# Computed effects of antibody Fv edits against a Bacteroidota sterol-binding protein

The target is a sterol-binding protein from Bacteroidota; the sequence shown may be one domain of it.

Target sequence: MNNEVFDQLKEKAEAAEAIGGTLKFEVGDLIVYVDGSGNSNIVSQENGEADCTITTTAEVLMDLKNGDLNPMMAVMGGKIKIGGDMGLAMKVQTLLG

Starting antibody Fv, heavy chain then light chain, each numbered sequentially from its first residue: VH: EVQLVESGGGLVQPGGSLRLSCAASGLTSDDSENSWVRQAPGKGLEWVSVFELDGSTHNADSVKGRFTISRDNSKNTLYLQMNSLRAEDTAVYYCARYGEKPKDFVWGQGTTVTVSS VL: DIQMTQSPSSLSASVGDRVTITCRASQSIGFFLNWYQQKPGKAPKLLIYAVNLLYSGVPSRFSGSGSGTDFTLTISSLQPEDFAIYYCQELTPDSGVPTFGPGTKVDIK

The predicted pose of the binder on its target:
């Protein structure tokens, strides 16, 4: 379950254009760190400071991926917490596929 | 499929009151933000009032103190109580719903309010 | 309150043209931006939510971009059914009621 989340995000992020900064997902206890500050996205589980932090659950991420959850309502309803750069937060849908 | 149906519009004199209703059916999510939006003849869209996810309400400055939004969850119905009506309140009034699921972004077809002597 | 502006206020275009409409917010609204289409006598229809997410059933010729204060709706190849008025709208938390832009009318020419 959490390993599936990491693998899916890693696959999508590595296939995507560099996001232009650092983005960290906190999915329960799982950390997915995307360093897109260079020419490509480098994904790890290392917990560091990031330009944008997304705090949520695996279930919410799956609902976003499947198009079953509106990201604006998820934020307003507290299912997603966004810290930092909102421009990077907008890259999340690209990384979910 | 979520559907919204407005009712309660009509002709009213300045200073009068009307209560608009918006009945919802086919709801597929638990939480939603509900709103009233109006459009005066030949004009753009104006958000009038919102019932937020946390239960708080807000009115546009143009209707503050005169309009009250409320919601009855047991009937899946949104209301707009409009008091001290003015000629500039003449418009088509739409209700709108923003649910958690994208398919729950829906608008009603509108009800017309005419404020005239 | 957040002020929304749109440019142009109207335009004339032919079927097949690429159309670009811009929207500007008076302060940053993040990704809390929708686009609507409205035809005469009809309720507005949601086209795009959260800046760039197409609503179900909306043709892929519609796209959105931007962030912060500046946003763009693009129609890559205008079709006869696209002649309408287009509104941007912010839905920013804690800003009071949402605000519409004044609209952009797209006419046949």

Every structure and every binding outcome reported here was computed with a predictive model; none was measured.

## Round 1: heavy-chain Glu100Tyr

Heavy-chain Glu100 sat in CDR-H3. In the starting design its side chain lay against target Leu69 and Lys79 and formed a salt bridge with Lys79, while its backbone hydrogen-bonded to the backbone of target Asn70. The edit replaced this acid with an aromatic residue.

Binding-wise, the Glu100Tyr variant was predicted to be improved, and it became the new parent. Tyr100 kept the contacts with target Leu69 and Lys79 and the backbone hydrogen bond to Asn70, but gave up the salt bridge. In exchange it reached target Met73, Ala74 and Gly77. Heavy-chain Tyr98 and Phe105 also gained contact with Met73. The likely reason is that the larger aromatic surface made up for the lost charge pairing.

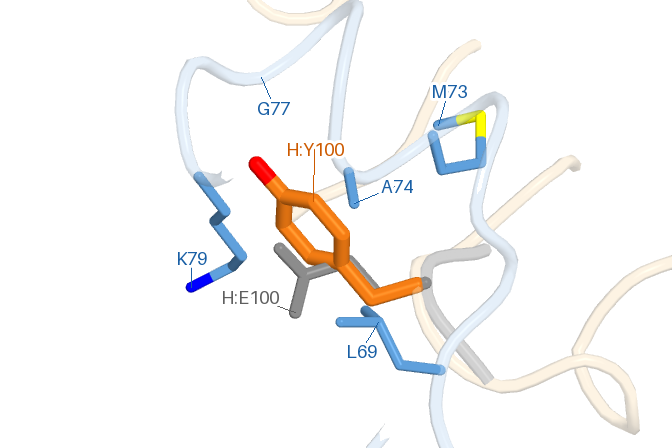
Close-up of heavy-chain Glu100Tyr, with the old side chain in gray, the new one in orange, and target residues Leu69, Met73, Ala74, Gly77 and Lys79 in blue. Throughout, dashed lines are the polar contacts of just the one model drawn; a bond that most other predictions lack is treated as absent in the text.

## Round 2: heavy-chain Pro102Asn

Pro102 also belonged to CDR-H3, a little further along the loop. In the parent its ring rested on target Gly67, Asp68 and Leu69, a loop segment at the edge of the site. The edit put a polar amide side chain in place of that compact, nonpolar ring.

The computed affinity of the Pro102Asn variant, set against the parent, came out far behind, so the parent was kept. The model did not settle on a reliable placement for the altered binder, and no new contacts can be described for Asn102. A plausible reading is that the polar side chain was a poor substitute for the nonpolar ring against this loop.

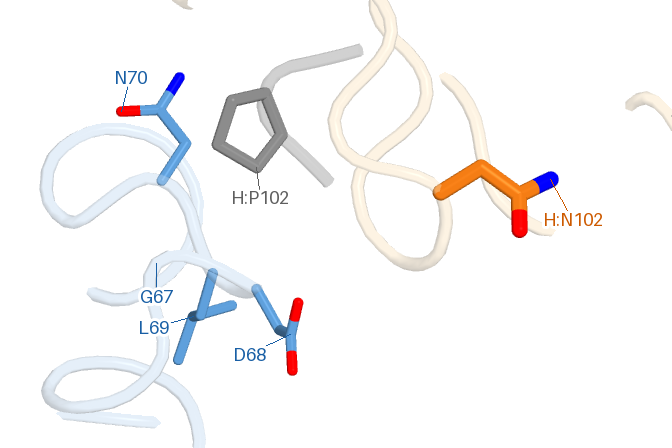
Close-up of heavy-chain Pro102Asn, the variant laid onto the earlier design's pose, with target residues Gly67, Asp68, Leu69 and Asn70.

## Round 3: light-chain Thr92Asn

Light-chain Thr92 sat in CDR-L3 and had no lasting contact with the target in the parent. The edit exchanged one small polar side chain for a slightly larger one carrying an amide.

Within the binder, the Thr92Asn change was predicted to leave affinity for the target about the same, and the parent was retained. Asn92 made only a marginal contact with target Met76. Elsewhere, heavy-chain Glu33 gained contact with target Met73 and Met76, and light-chain Asn34 with Met72, while heavy-chain Phe105 lost Met73 and light-chain Pro93 lost Met76. These small gains and losses may have roughly cancelled.

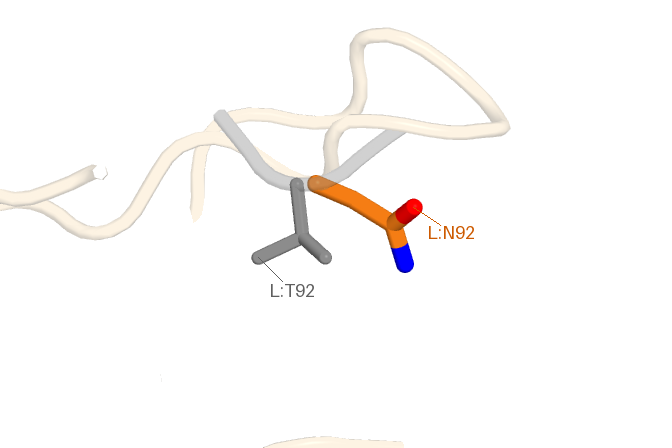
Close-up of light-chain Thr92Asn; no target residue is close enough to be drawn.

## Round 4: heavy-chain Tyr100Leu

This edit returned to the CDR-H3 position changed in the first round. Tyr100 in the parent covered target Leu69, Met73, Ala74, Gly77 and Lys79, with its backbone hydrogen-bonded to Asn70. Leucine is also largely nonpolar, but it is smaller and has no aromatic ring.

Given Tyr100Leu, the model expected binding that was diminished, and the parent stood. Leu100 still lay against target Leu69, Met73 and Lys79, and the backbone hydrogen bond to Asn70 survived, but contact with Ala74 and Gly77 disappeared. The smaller side chain probably left part of the surface covered by tyrosine exposed.

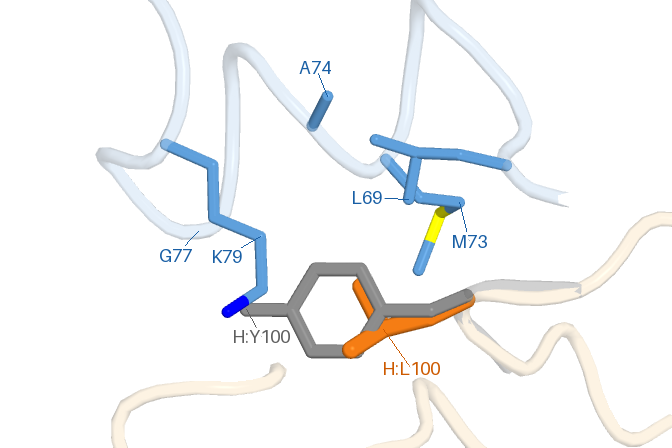
Close-up of heavy-chain Tyr100Leu, with target residues Leu69, Met73, Ala74, Gly77 and Lys79.

## Round 5: light-chain Leu33Pro

Leu33 lay in CDR-L1, close to the light-chain phenylalanines at positions 31 and 32. Its own contact with the target was slight, a marginal approach to Met72. The edit introduced proline, whose ring restricts the backbone.

Under Leu33Pro, predicted binding to the target was far worse, and the parent was kept. Pro33 had no lasting contact of its own. The larger changes were in its neighbors: light-chain Phe31 lost target Pro71 and Met72, and light-chain Ala50 lost Met72, while light-chain Leu91 gained Met72. Proline may have disturbed the loop that presents Phe31, so the harm would be mostly indirect.

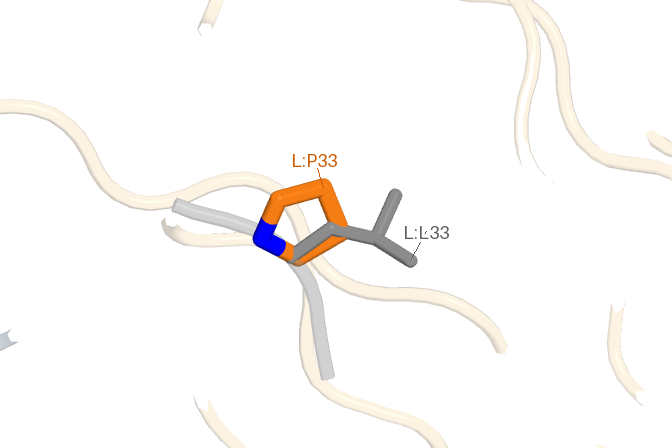
Close-up of light-chain Leu33Pro; no target residue is close enough to be drawn.

## Round 6: light-chain Phe31Trp

Phe31 sat in CDR-L1 and inserted its ring among target Pro71, Met72, Ile82, Met86 and Met90, a markedly nonpolar group. Tryptophan keeps the aromatic character but is larger.

Binding-wise, the Phe31Trp variant was predicted to be impaired, and the parent remained in place. Trp31 held every one of the target contacts made by phenylalanine and added Val75, so the contacts alone do not account for the loss. The extra bulk may have fitted less comfortably in a space already filled by phenylalanine.

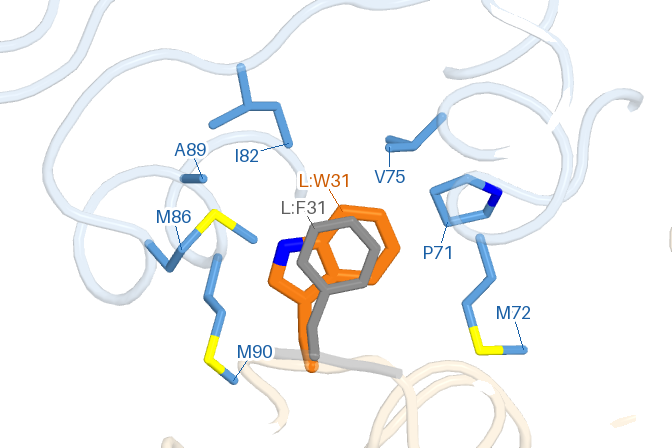
Close-up of light-chain Phe31Trp, with target residues Pro71, Met72, Val75, Ile82, Met86, Ala89 and Met90.

## Round 7: light-chain Leu53Asp

Light-chain Leu53, in CDR-L2, is distinct from the heavy-chain leucine that bears the same number. In the parent it lay against target Pro71 and Gln93. The edit swapped a nonpolar side chain for a shorter, negatively charged one.

The modelled affinity of the Leu53Asp variant, set against the parent, came out behind, and the edit was dropped. Asp53 stayed near the same target residues, Pro71 and Gln93, but touched them only marginally. A charged group would be expected to gain little from sitting beside proline, and it gave up the nonpolar surface that leucine had supplied.

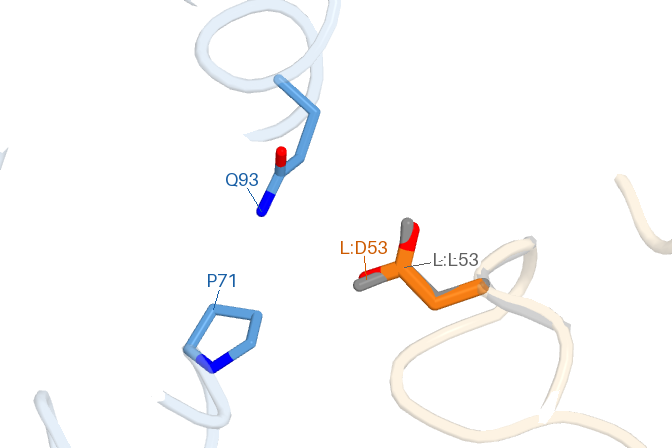
Close-up of light-chain Leu53Asp, with target residues Pro71 and Gln93.

## Round 8: heavy-chain Gly99Val

Gly99 preceded Tyr100 in CDR-H3. With no side chain beyond a hydrogen, it came only marginally close to target Asn70 and Met73. Valine adds a branched, nonpolar side chain at this point in the loop.

Within the binder, the Gly99Val change was predicted to decrease affinity for the target by a large margin, and the parent was kept. Val99 had no lasting target contact, and the binder as a whole was placed differently on the target. The added bulk may have been incompatible with the parent's loop arrangement, although the shift in pose makes a local explanation uncertain.

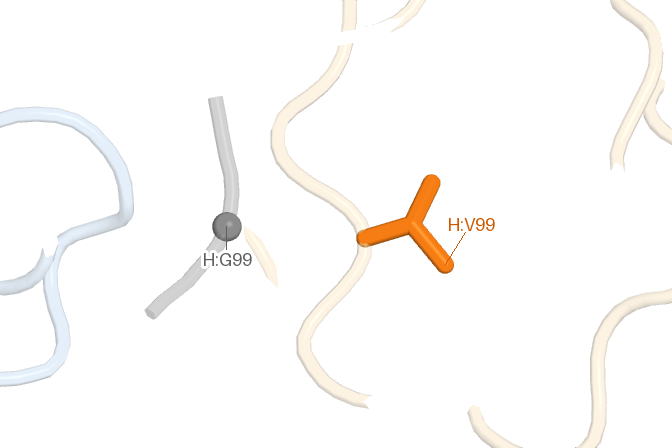
Close-up of heavy-chain Gly99Val, the old binder laid onto the new pose; no target residue is close enough to be drawn.

## Round 9: light-chain Phe31Tyr

The edit revisited CDR-L1 position 31, where the parent's phenylalanine contacted target Pro71, Met72, Ile82, Met86 and Met90. Tyrosine preserves the ring and adds a single hydroxyl group.

Given Phe31Tyr, the model expected binding that was greatly diminished, and phenylalanine stayed in the parent. Tyr31 kept the same set of target contacts; the one listed loss was at heavy-chain Phe105, which no longer touched Met73. The hydroxyl may have been unwelcome in such nonpolar surroundings, but the contacts themselves do not show why the drop was so large.

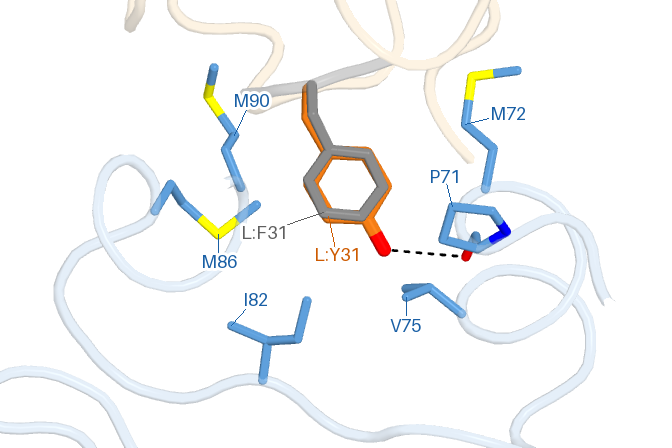
Close-up of light-chain Phe31Tyr, with target residues Pro71, Met72, Val75, Ile82, Met86 and Met90.

## Round 10: light-chain Phe31Val

Here the same phenylalanine, still set among target Pro71, Met72, Ile82, Met86 and Met90, was exchanged for valine. The replacement is nonpolar but much smaller, and it lacks a ring.

Under Phe31Val, predicted binding to the target was far worse, and the parent did not change. The model gave no trustworthy placement, so contacts for Val31 cannot be listed. Valine probably offered too little surface to replace the aromatic ring.

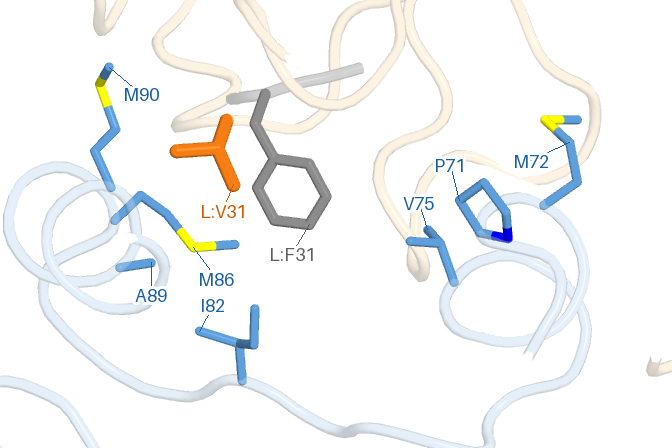
Close-up of light-chain Phe31Val, with target residues Pro71, Met72, Val75, Ile82, Met86, Ala89 and Met90.

## Round 11: light-chain Phe31Gln

Glutamine next took the place of Phe31 in CDR-L1, facing the same target proline, isoleucine and methionines. It is a flexible side chain ending in a polar amide.

Binding-wise, the Phe31Gln variant was predicted to be severely impaired, and the edit was not carried forward. Once more the pose was too uncertain to support a description of new contacts. The likely difficulty is polarity: an amide is poorly matched to a nonpolar, methionine-rich environment.

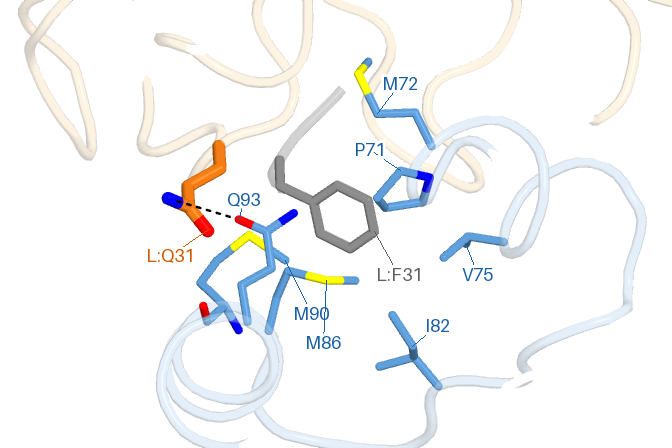
Close-up of light-chain Phe31Gln, with target residues Pro71, Met72, Val75, Ile82, Met86, Met90 and Gln93.

## Round 12: light-chain Phe31Pro

Proline was then placed at light-chain position 31, again replacing the ring that touched target Pro71, Met72, Ile82, Met86 and Met90. Proline is nonpolar, but compact and conformationally restricted.

The predicted affinity of the Phe31Pro variant, set against the parent, came out far behind, and Phe31 was retained. No dependable arrangement emerged for the variant at the interface. The loss of aromatic surface is a reasonable explanation, though an effect on the loop's shape cannot be separated from it.

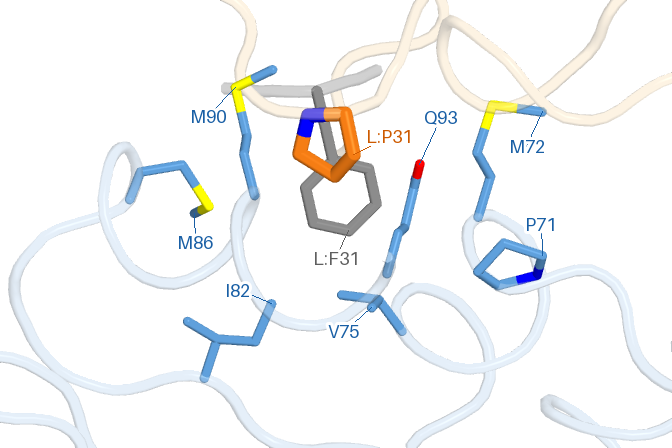
Close-up of light-chain Phe31Pro, with target residues Pro71, Met72, Val75, Ile82, Met86, Met90 and Gln93.

## Round 13: heavy-chain Pro102Lys

Attention moved back to CDR-H3, where Pro102 lay on target Gly67, Asp68 and Leu69. Lysine is long, flexible and positively charged, and target Asp68 carries the opposite charge.

Within the binder, the Pro102Lys change was predicted to decrease affinity for the target greatly, and the parent was kept. The model could not place the variant with any assurance, so there is no evidence that Lys102 paired with Asp68. Any charge attraction apparently did not compensate for losing proline's compact, nonpolar surface.

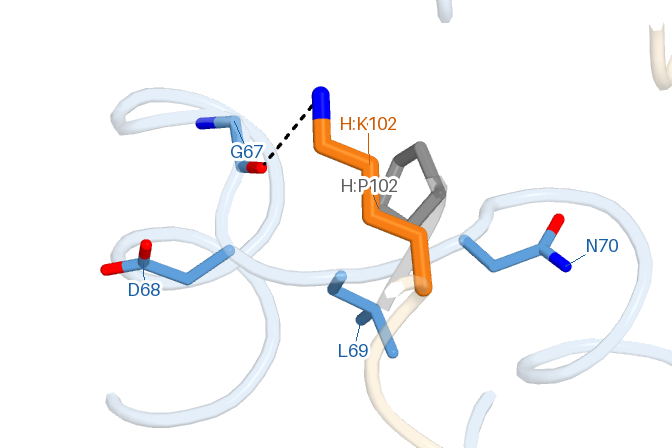
Close-up of heavy-chain Pro102Lys, with target residues Gly67, Asp68, Leu69 and Asn70.

## Round 14: heavy-chain Phe105Ala

Phe105 stood near the end of CDR-H3. In the parent it contacted target Asn70, Met72 and Met73. Alanine removes the whole aromatic ring and leaves a single methyl group.

Given Phe105Ala, the model expected binding that was improved, and the variant became the new parent. Ala105 made no lasting contact with the target. Heavy-chain Pro102, however, gained Asn70, and light-chain Tyr49 gained Pro71. Removing the bulky ring may have let neighboring residues settle more favorably, though these modest gains do not fully explain the result.

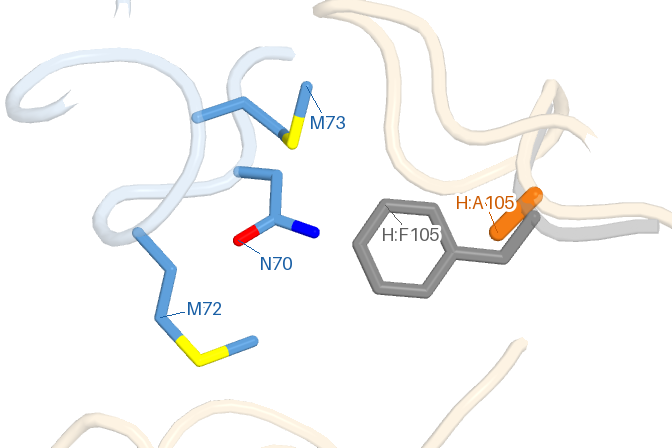
Close-up of heavy-chain Phe105Ala, with target residues Asn70, Met72 and Met73.

## Round 15: light-chain Phe31Ile

With Ala105 now in the parent, light-chain Phe31 still contacted target Pro71, Met72, Ile82, Met86 and Met90. Isoleucine is strongly nonpolar and bulkier than valine, but it is not aromatic.

Under Phe31Ile, predicted binding to the target was far worse, and the parent stood. The variant's pose was not reliable enough to assign contacts to Ile31. Nonpolar character alone therefore seemed insufficient here, which suggests that the aromatic ring itself mattered.

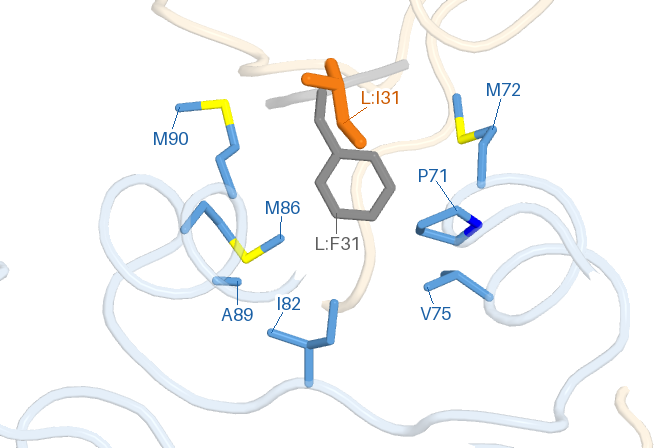
Close-up of light-chain Phe31Ile, with target residues Pro71, Met72, Val75, Ile82, Met86, Ala89 and Met90.

## Round 16: light-chain Phe32Pro

Phe32, the next residue in CDR-L1, lay against target Met72 and Val75. The edit replaced its aromatic side chain with proline's smaller ring.

Binding-wise, the Phe32Pro variant was predicted to be severely impaired, and the parent was unchanged. The model offered no firm placement from which to read new contacts. Loss of aromatic surface against Met72 and Val75 is a likely contributor, but proline may also have altered the loop.

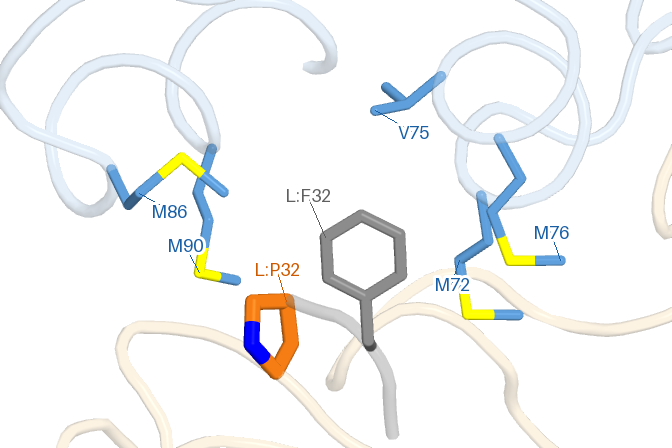
Close-up of light-chain Phe32Pro, the variant laid onto the earlier design's pose, with target residues Met72, Val75, Met76, Met86 and Met90.

## Round 17: heavy-chain Tyr100Leu, with Ala105 in the parent

The Tyr100Leu edit was repeated in the newer parent. Tyr100 again covered target Leu69, Met73, Ala74, Gly77 and Lys79, and its backbone hydrogen-bonded to Asn70.

The computed affinity of the Tyr100Leu variant, set against the parent, came out behind, so Tyr100 was kept. As before, Leu100 held target Leu69, Met73 and Lys79 along with the backbone hydrogen bond, and lost Ala74 and Gly77. The smaller side chain's reduced coverage remains the simplest explanation, and it applies with either residue at position 105.

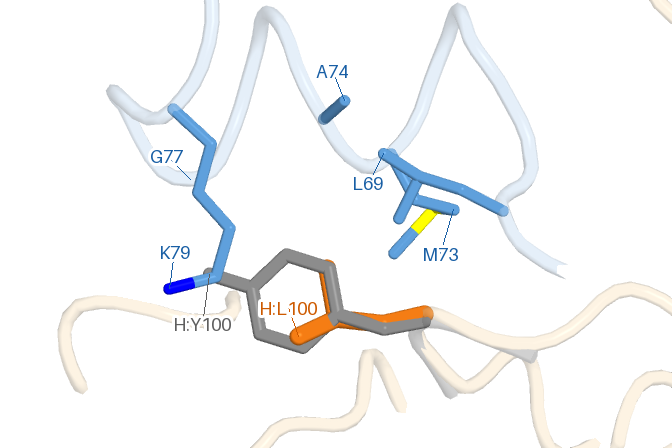
Close-up of heavy-chain Tyr100Leu, with target residues Leu69, Met73, Ala74, Gly77 and Lys79.

## Final design

The best design carried two heavy-chain edits, Glu100Tyr and Phe105Ala, and was predicted to bind far better than the starting design. Each edit improved the prediction when it was added, but Phe105Ala was tested only with Tyr100 already present.

Final design, heavy chain then light chain: VH: EVQLVESGGGLVQPGGSLRLSCAASGLTSDDSENSWVRQAPGKGLEWVSVFELDGSTHNADSVKGRFTISRDNSKNTLYLQMNSLRAEDTAVYYCARYGYKPKDAVWGQGTTVTVSS VL: DIQMTQSPSSLSASVGDRVTITCRASQSIGFFLNWYQQKPGKAPKLLIYAVNLLYSGVPSRFSGSGSGTDFTLTISSLQPEDFAIYYCQELTPDSGVPTFGPGTKVDIK

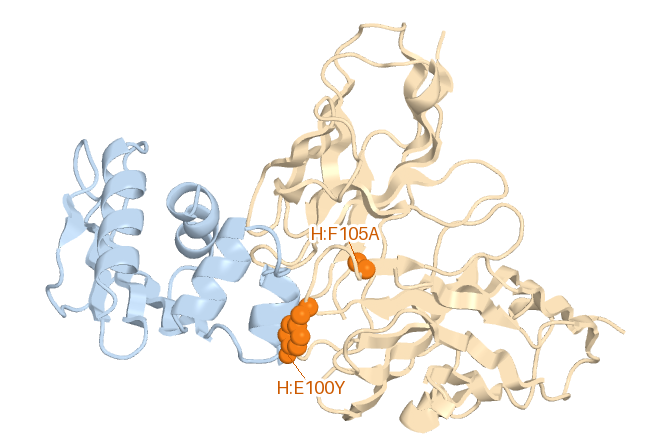
The whole final complex, with the target in pale blue, the binder in pale orange, and the side chains that differ from the start shown as orange spheres.

## What this target wants from a binder

The predictions favor a largely nonpolar binder surface that covers the target's methionine-rich helices and the loop beside them. Light-chain position 31 is the clearest case. It faces target Pro71, Met72, Ile82, Met86 and Met90, and phenylalanine was preferred to every alternative tried: tryptophan cost less than the others, while tyrosine, valine, isoleucine, glutamine and proline were all far worse. The position appears to need an aromatic side chain of about phenylalanine's size, without added polarity.

At heavy-chain position 100, the predictions favor tyrosine. It outperformed glutamate despite losing a salt bridge to target Lys79, and it outperformed leucine in both parents tested. Broad contact across Leu69, Met73, Ala74, Gly77 and Lys79 seems to be worth more here than one charge pair. At heavy-chain position 102, proline suits the target's Gly67 to Asn70 loop, and both polar replacements should be avoided.

Light-chain position 53 favors leucine over aspartate beside target Pro71 and Gln93. Glycine is preferred to valine at heavy-chain position 99, and proline is best avoided at light-chain positions 32 and 33, though other replacements there remain untested. Heavy-chain position 105 shows that more contact is not always better, since alanine was favored over a phenylalanine that touched the target. Light-chain position 92 tolerated asparagine with little predicted effect.

Heavy-chain Leu53 and Tyr98, and light-chain Tyr49, Ala50, Val51, Ser67, Leu91 and Pro93, also touch the target in the final model. None of them was varied, so their importance is suggested by contact alone.